A leucine on a helix of the target, a SPOR domain-containing protein from Nostocales, sits among three side chains of the starting nanobody: a phenylalanine, a lysine and an aspartate.

Target: MLNRQTKTYRTVLAPWAVVRWVSPTERIVIGRFRSRSDADGHLAVLQRLTPEADLRVIVDMEQD

Starting nanobody: EVQLVESGGGLVQPGRSLTLSCAASGFTVSDYFMGWYRQAPGKQRELVAAITDDKSDAADSVKGRFTISRDNAKNSIYLQMNSLRPEDTALYYCARLRFRPSDPPNVWGQGTQVTVSS

The two are predicted to dock like this:
Amino acid sequence: MLNRQTKTYRTVLAPWAVVRWVSPTERIVIGRFRSRSDADGHLAVLQRLTPEADLRVIVDMEQD
Amino acid sequence: EVQLVESGGGLVQPGRSLTLSCAASGFTVSDYFMGWYRQAPGKQRELVAAITDDKSDAADSVKGRFTISRDNAKNSIYLQMNSLRPEDTALYYCARLRFRPSDPPNVWGQGTQVTVSS
């Protein structure tokens, strides 16, 4: 956190993420997007294929 | 060595059809979420269609016109594109998608160009 926080001031090129929560404490990043609209479109397809999955769009300023 | 190789792109007139192919090696396509993406100049790569198990769906922008399918014997996925429009012009990529925590990172092909123009 401390070392990573000093780097979060950099411009994040794709701050919108589609994530899947696989348990209350575990998530995986499915994809990262420059716009909310692109993230929403991606989520819509995946959610129709996996109605039971917990999929969300979030703002994630950390970029791996 | 995991590899995805797309083929079938080309120049076509509006209203025509194309079938894209994606041959996979180094893994079994039926074990993973597989998808077709496209990237037009100046735009971000967008999901066009995805298939997992025996279910498939396409993005709203192409639904009713594009269909993804899988042939397990050939370890391949396909994108049938009907009623092509100039706005479908893009570089089309096949992808193996991470969806489960145990899945490895996403894998991309090099892409095949589709150009729809009169």
């Amino acid at each position: 956190m401390l070392n990573r926080q000093t780097k979060t001031y950099r411009t994040v090129l794709a701050p919108w993420a589609v994530v899947r929560w696989v348990s209350p404490t575990e998530r995986i990043v499915i994809g990262r997007f420059r716009s909310r609209s692109d993230a929403d479109g991606h989520l819509a397809v995946l959610q129709r294929l996996t109605p039971e999955a917990d999929l969300r769009v979030i703002v994630d300023m950390e970029q791996d | 060595e995991v590899q995805l190789v797309e083929s079938g792109g080309g120049l076509v007139q509006p209203g025509r059809s194309l079938t894209l192919s994606c041959a996979a090696s180094g893994f079994t396509v039926s074990d993973y979420f597989m998808g077709w993406y496209r990237q037009a100049p100046g735009k971000q790569r967008e999901l066009v269609a995805a298939i997992t198990d025996d279910k498939s769906d396409a993005a709203d922008s192409v639904k009713g016109r594009f269909t993804i399918s899988r042939d397990n014997a050939k370890n391949s996925i396909y994108l049938q594109m009907n009623s092509l429009r100039p706005e479908d012009t893009a570089l089309y990529y096949c992808a193996r998608l991470r969806f489960r925590p145990s899945d490895p990172p996403n894998v991309w092909g090099q892409g095949t160009q589709v150009t729809v123009s009169s």

Every complex here is modeled, and every binding outcome is predicted rather than measured. Numbering runs sequentially along each chain, without an antibody scheme. Each round alters the parent sequence, the best design so far. Changed residues are the binder's, and the residues they touch are the target's.

Problem: Phe33 in CDR1 rests on Leu46, Leu49 and Thr50. In CDR2, Ala50 grazes Val45 and Leu49, and Asp57 salt-bridges Arg48. Phe99 in CDR3 nestles among Arg20, Ile30, Thr50, Ala53 and Leu55. Would methionine in place of Phe33 and Asp57, tryptophan in place of Ala50 and aspartate in place of Phe99 tighten or loosen the predicted grip?

Solution: Loosen it greatly. No reliable pose emerges, though a charge in Phe99's largely nonpolar pocket is one plausible cost.

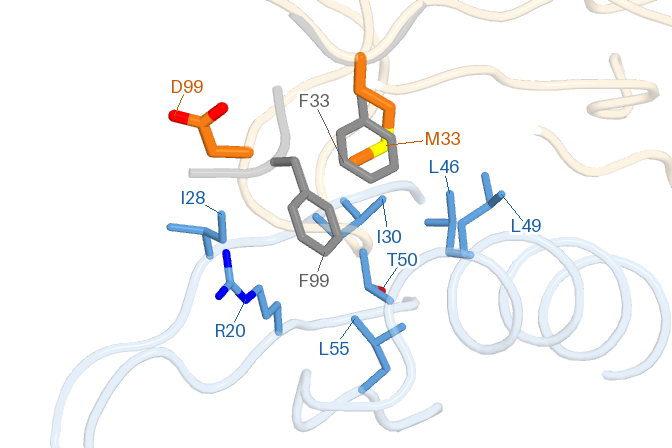
Aspartate in place of Phe99 and methionine in place of Phe33 are overlaid on the parent pose, with old side chains gray, new ones orange and target residues, including Ile30 and Leu49, blue. Dashes in these pictures mark polar contacts in a single prediction; the description keeps to bonds found in a majority of the models.

Problem: Arg100 in CDR3 brushes Arg20 and Ile28. Would glutamine in place of Arg100 and Asp57, tyrosine in place of Phe33 and phenylalanine in place of Ala50 be a gain or a loss for binding?

Solution: A large predicted loss. The binder's placement is uncertain, but a ring at position 50 may crowd the target helix.

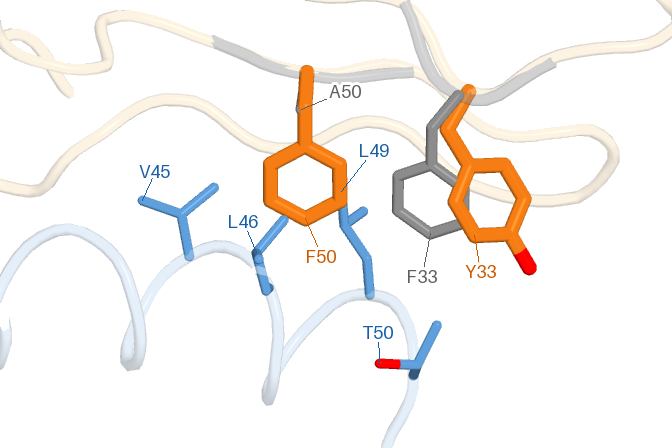
Tyrosine in place of Phe33 and phenylalanine in place of Ala50, overlaid on the parent pose near target Val45 and Leu49.

Problem: Ser56 skims Leu49. What is the net effect of methionine in place of Ser56, arginine in place of Phe33, tyrosine in place of Phe99 and phenylalanine in place of Arg100?

Solution: A large net loss in predicted binding. Disturbing both interface phenylalanines may be costly, though no dependable structure confirms this.

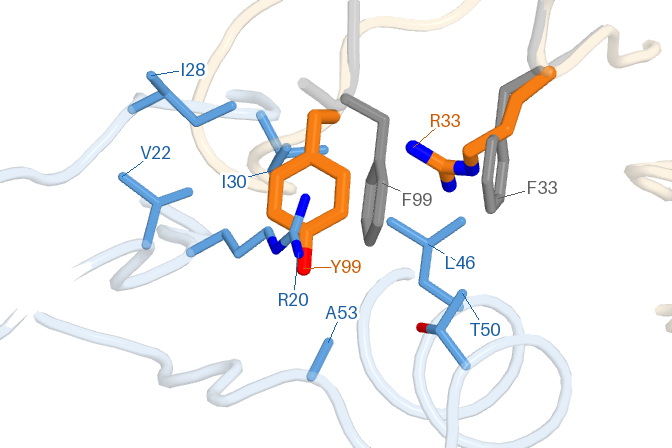
Tyrosine in place of Phe99 and arginine in place of Phe33, overlaid on the parent pose near target Ile30 and Leu46.

Problem: Lys55 lies against Leu49 and hydrogen-bonds to its backbone. What does tyrosine in place of Lys55, with leucine in place of Phe33, do to the modeled strength of the complex?

Solution: Weakens it sharply, leaving the pose unresolved. Tyrosine may miss that hydrogen bond, but either change could be responsible.

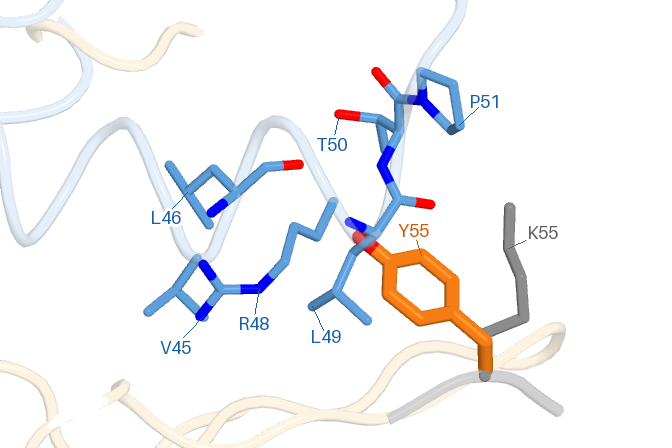
Tyrosine in place of Lys55, overlaid on the parent pose near target Leu49 and Pro51.

Problem: Arg98 leans on Ile28, and Ile51 just reaches Leu49. Would tyrosine in place of Arg98 and Arg100, leucine in place of Ile51 and asparagine in place of Lys55 tighten or loosen the grip?

Solution: Loosen it, the prediction says. Three positive charges disappear together, but no trustworthy contacts explain the result.

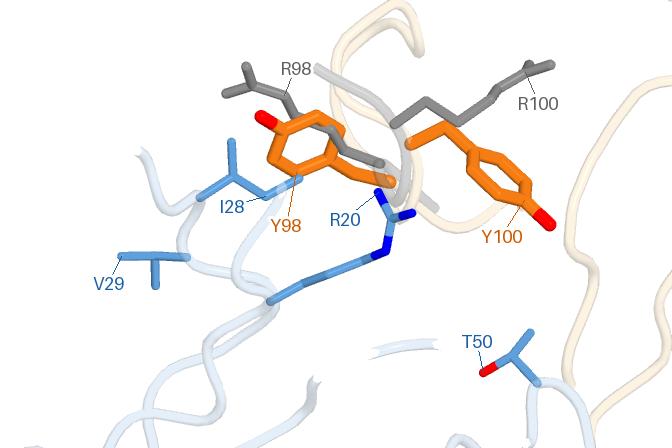
Tyrosine in place of Arg98 and Arg100, near target Arg20 and Ile28.

Problem: Besides its salt bridge, Asp57 packs against Arg48 and Leu49. Would alanine in place of Asp57 and valine in place of Phe33 be a gain or a loss?

Solution: A loss in computed binding, with no settled pose. Shrinking both side chains may leave target Leu49 poorly covered.

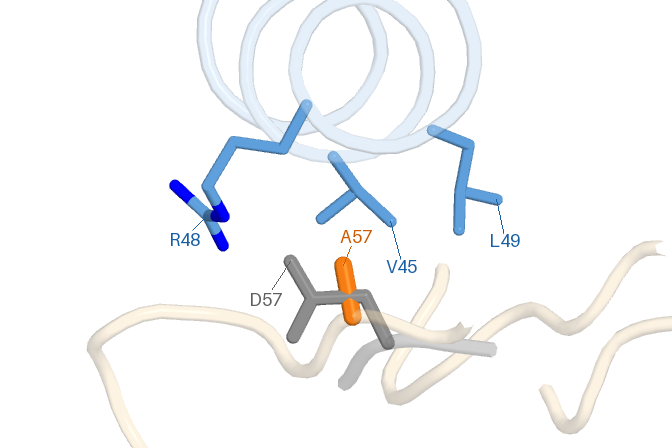
Alanine in place of Asp57, near target Val45, Arg48 and Leu49.

Problem: Phe99 occupies its pocket while its backbone hydrogen-bonds to Arg20. What is the net effect of leucine in place of Phe99 and valine in place of Ser56?

Solution: A net loss in predicted binding. The geometry is unclear; leucine may fill the pocket less well than a flat ring, or valine may disturb CDR2.

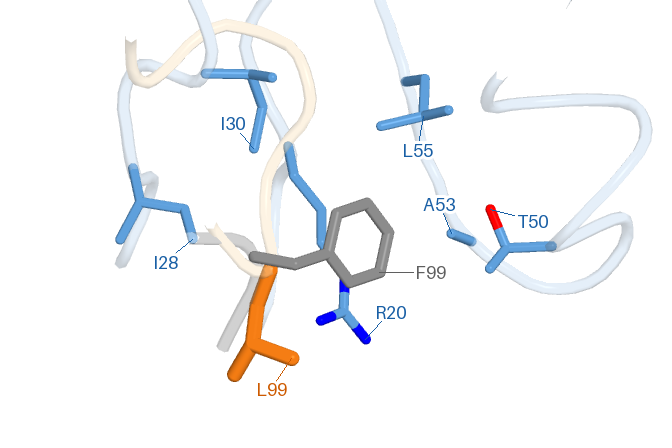
Leucine in place of Phe99, overlaid on the parent pose near target Arg20, Ile30 and Leu55.

Problem: Ala58's backbone hydrogen-bonds to Arg48, while Thr52 has no lasting contact. What do serine in place of Ala58 and Arg100, isoleucine in place of Thr52 and proline in place of Ser56 do to the complex?

Solution: They are predicted to weaken it severely. No clear arrangement appears, perhaps because proline restricts the CDR2 backbone.

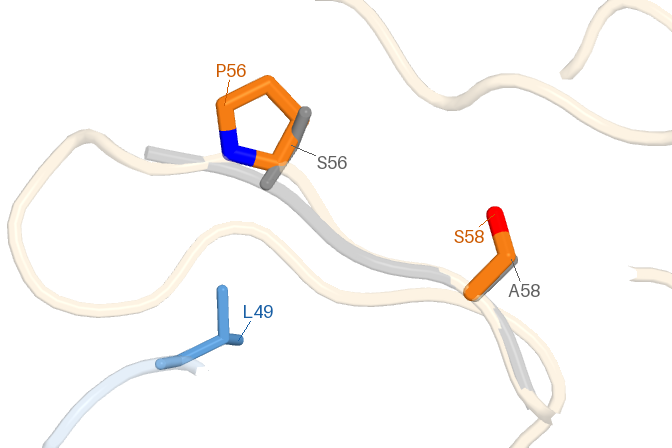
Serine in place of Ala58 and proline in place of Ser56, overlaid on the parent pose near target Leu49.

Problem: Pro101 in CDR3 sits on the strand residues Val22, Glu26 and Ile28. Would arginine in place of Pro101 and tyrosine in place of Asp57 tighten or loosen the modeled grip?

Solution: Loosen it. Both replacements are bulkier and may fit poorly, although their contacts are uncertain.

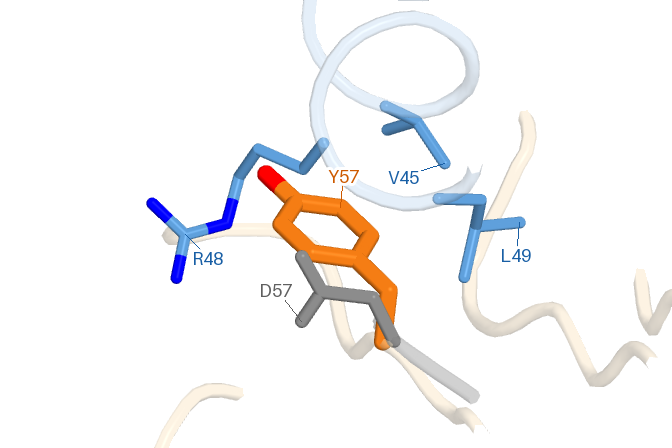
Tyrosine in place of Asp57, near target Val45, Arg48 and Leu49.

Problem: Ala59 lightly contacts Val45 and Arg48. Would tryptophan in place of Ala59 and glutamine in place of Phe33 be a gain or a loss for binding?

Solution: A heavy predicted loss, without a convincing pose. Added bulk beside the helix and lost nonpolar packing are both possible causes.

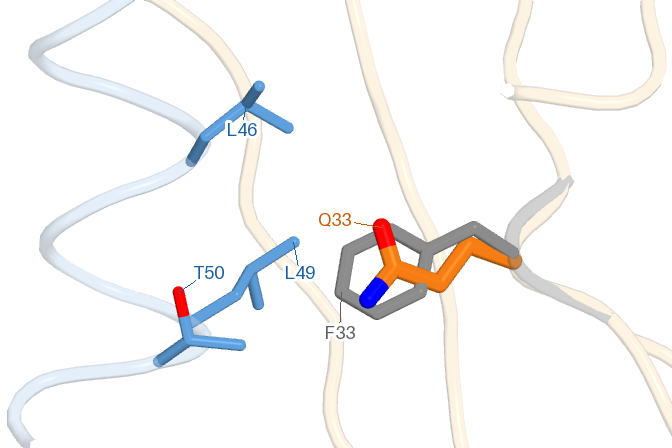
Glutamine in place of Phe33, overlaid on the parent pose near target Leu46, Leu49 and Thr50.

Problem: Phe33 and Asp57 both press on Leu49. What is the net effect of tyrosine in place of Phe33 and glycine in place of Asp57?

Solution: Essentially none on predicted binding, so the parent sequence stays. Tyr33 hydrogen-bonds to Thr50, and the binder gains packing elsewhere on Leu46 and Leu49. This may offset losing the Asp57 salt bridge and Lys55's hydrogen bond.

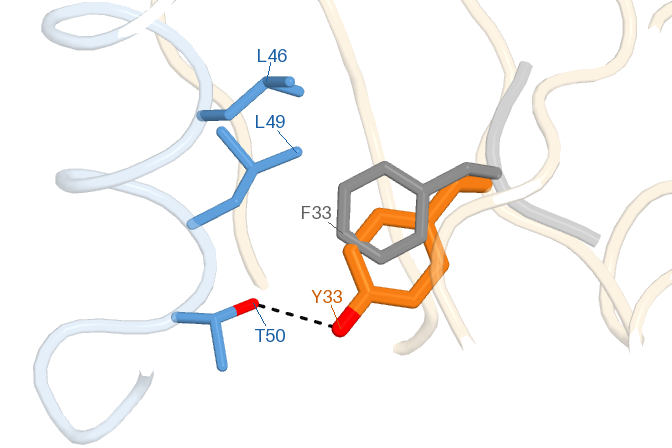
Tyrosine in place of Phe33, near target Leu46, Leu49 and Thr50.

Problem: Phe33 and Asp57 meet the helix, while Arg98 and Phe99 reach the strands. What do isoleucine in place of Phe33 and Arg98, leucine in place of Asp57 and glutamate in place of Phe99 do to the complex's computed strength?

Solution: Weaken it greatly. The pose is unreliable, but an acid in Phe99's pocket is again a suspect.

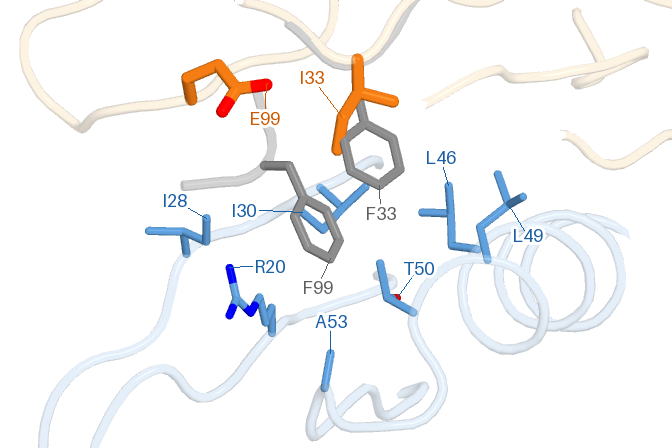
Glutamate in place of Phe99 and isoleucine in place of Phe33, overlaid on the parent pose near target Ile30 and Leu46.

Problem: Phe33 and Lys55 share Leu49 as a partner. Would valine in place of Phe33 and arginine in place of Lys55 tighten or loosen the predicted grip?

Solution: Neither, likely, and the parent sequence stands. Val33 only grazes Leu46, but Arg55 keeps the hydrogen bond and reaches Pro51, while binder Leu47 gains Leu46. These additions may compensate for the missing ring.

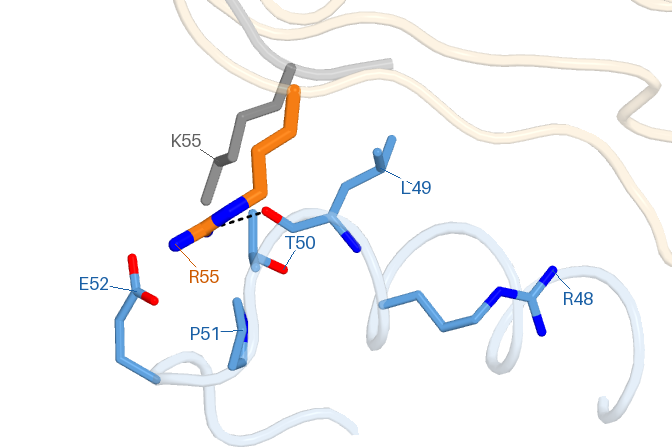
Arginine in place of Lys55, near target Leu49, Pro51 and Glu52.

Problem: Thr52 has no steady partner, and Asp57 pairs with Arg48. Would lysine in place of Thr52 and glutamine in place of Asp57 be a gain or a loss?

Solution: A large gain in predicted binding, and both changes enter the parent sequence. Gln57 packs against Arg48 and Leu49 without a salt bridge, and Lys52 brushes Leu49. Binder Leu47 gains Leu46 as binder Phe33 loses it, and Lys55 eases off Leu49. These contacts do not explain so large a gain, and neither change can be credited alone.

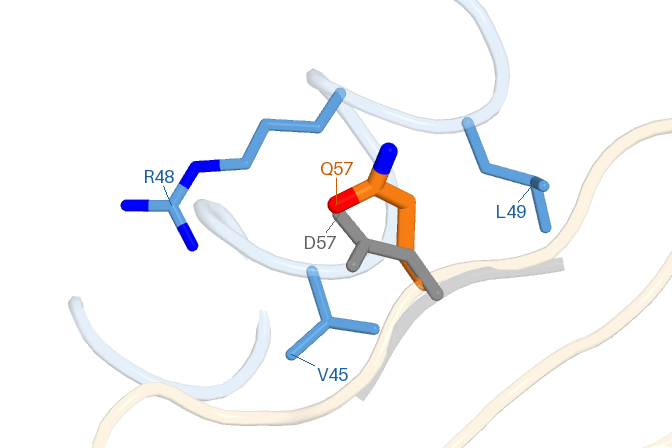
Glutamine in place of Asp57, near target Val45, Arg48 and Leu49.

Problem: Phe33 now rests on Leu49 and Thr50, and Gln57 on Arg48 and Leu49. What is the net effect of methionine in place of Phe33 and tryptophan in place of Gln57?

Solution: A large net loss in modeled binding, with no firm pose. Tryptophan may be too big here, though methionine could contribute.

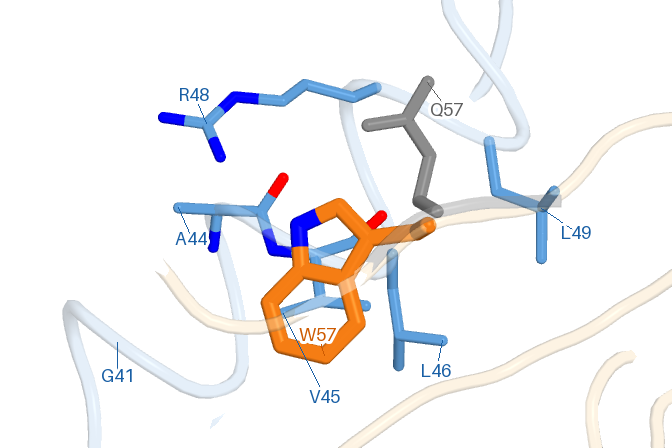
Tryptophan in place of Gln57, overlaid on the parent pose near target Val45, Arg48 and Leu49.

Problem: Lys55 now only skims Leu49, and Ala58 grazes Val45 and Arg48. Gln57 still lies on the helix, and Arg98 on Ile28. What do arginine in place of Lys55, alanine in place of Gln57, tyrosine in place of Ala58 and lysine in place of Arg98 do to the complex's predicted strength?

Solution: Strengthen it, and all four are kept. Arg55 hydrogen-bonds to Leu49's backbone and salt-bridges Glu52. Ala57 tucks against Val45, Arg48 and Leu49, and Tyr58's backbone hydrogen-bonds to Arg48. Lys98 merely brushes Ile30, while Phe99 gains Leu46. A closer CDR2 fit may be the reason, though no change is isolated.

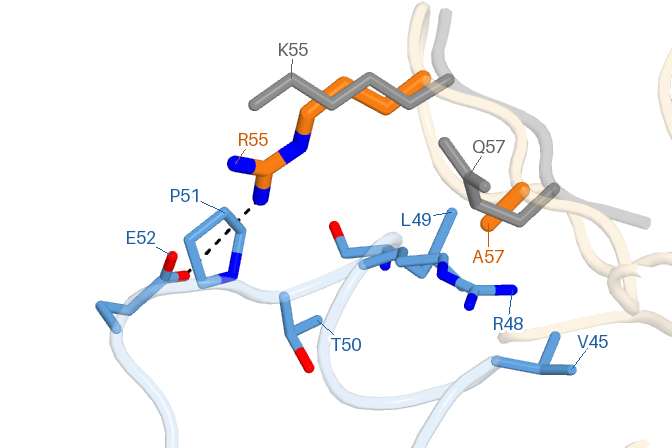
Alanine in place of Gln57 and arginine in place of Lys55, near target Arg48, Leu49 and Glu52.

The best design overall is: EVQLVESGGGLVQPGRSLTLSCAASGFTVSDYFMGWYRQAPGKQRELVAAIKDDRSAYADSVKGRFTISRDNAKNSIYLQMNSLRPEDTALYYCARLKFRPSDPPNVWGQGTQVTVSS

It carries Lys52, Arg55, Ala57, Tyr58 and Lys98, and is predicted to bind far better than the start, with moderate confidence in its interface.

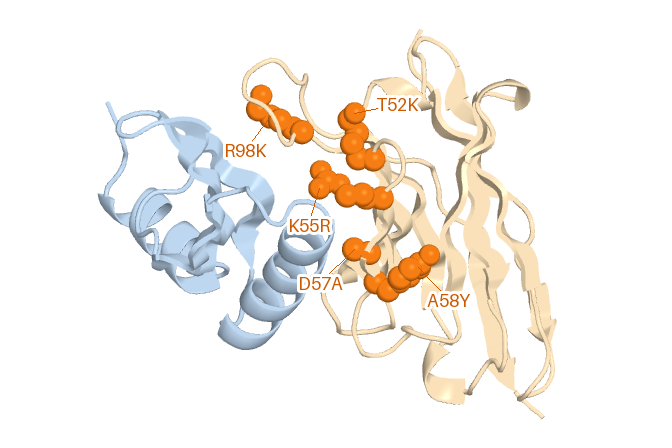
The final complex, with the target pale blue, the binder pale orange and side chains that differ from the start as orange spheres.

What does this target want? The predictions favor phenylalanine at binder position 99, between the helix and strands; every variant replacing it fares worse, though always alongside other changes. Binder Phe33 covers Leu49 and Thr50, with tyrosine or valine tolerated in some combinations, and binder Pro101 covers Val22. In CDR2, the favored combinations pair Lys52 with a neutral glutamine or alanine at 57, and the best includes Tyr58 and a long, positive Arg55 reaching target Glu52.

The framework contributes untested contacts: binder Tyr37 and Leu47 meet target His42, Gln44 bonds to the target backbone at Arg32 and Arg34, and Asp60 pairs with target Arg48. The predictions, all drawn from combined changes, argue against acids at binder position 99, large rings at 50, 57 or 59, and proline at 56.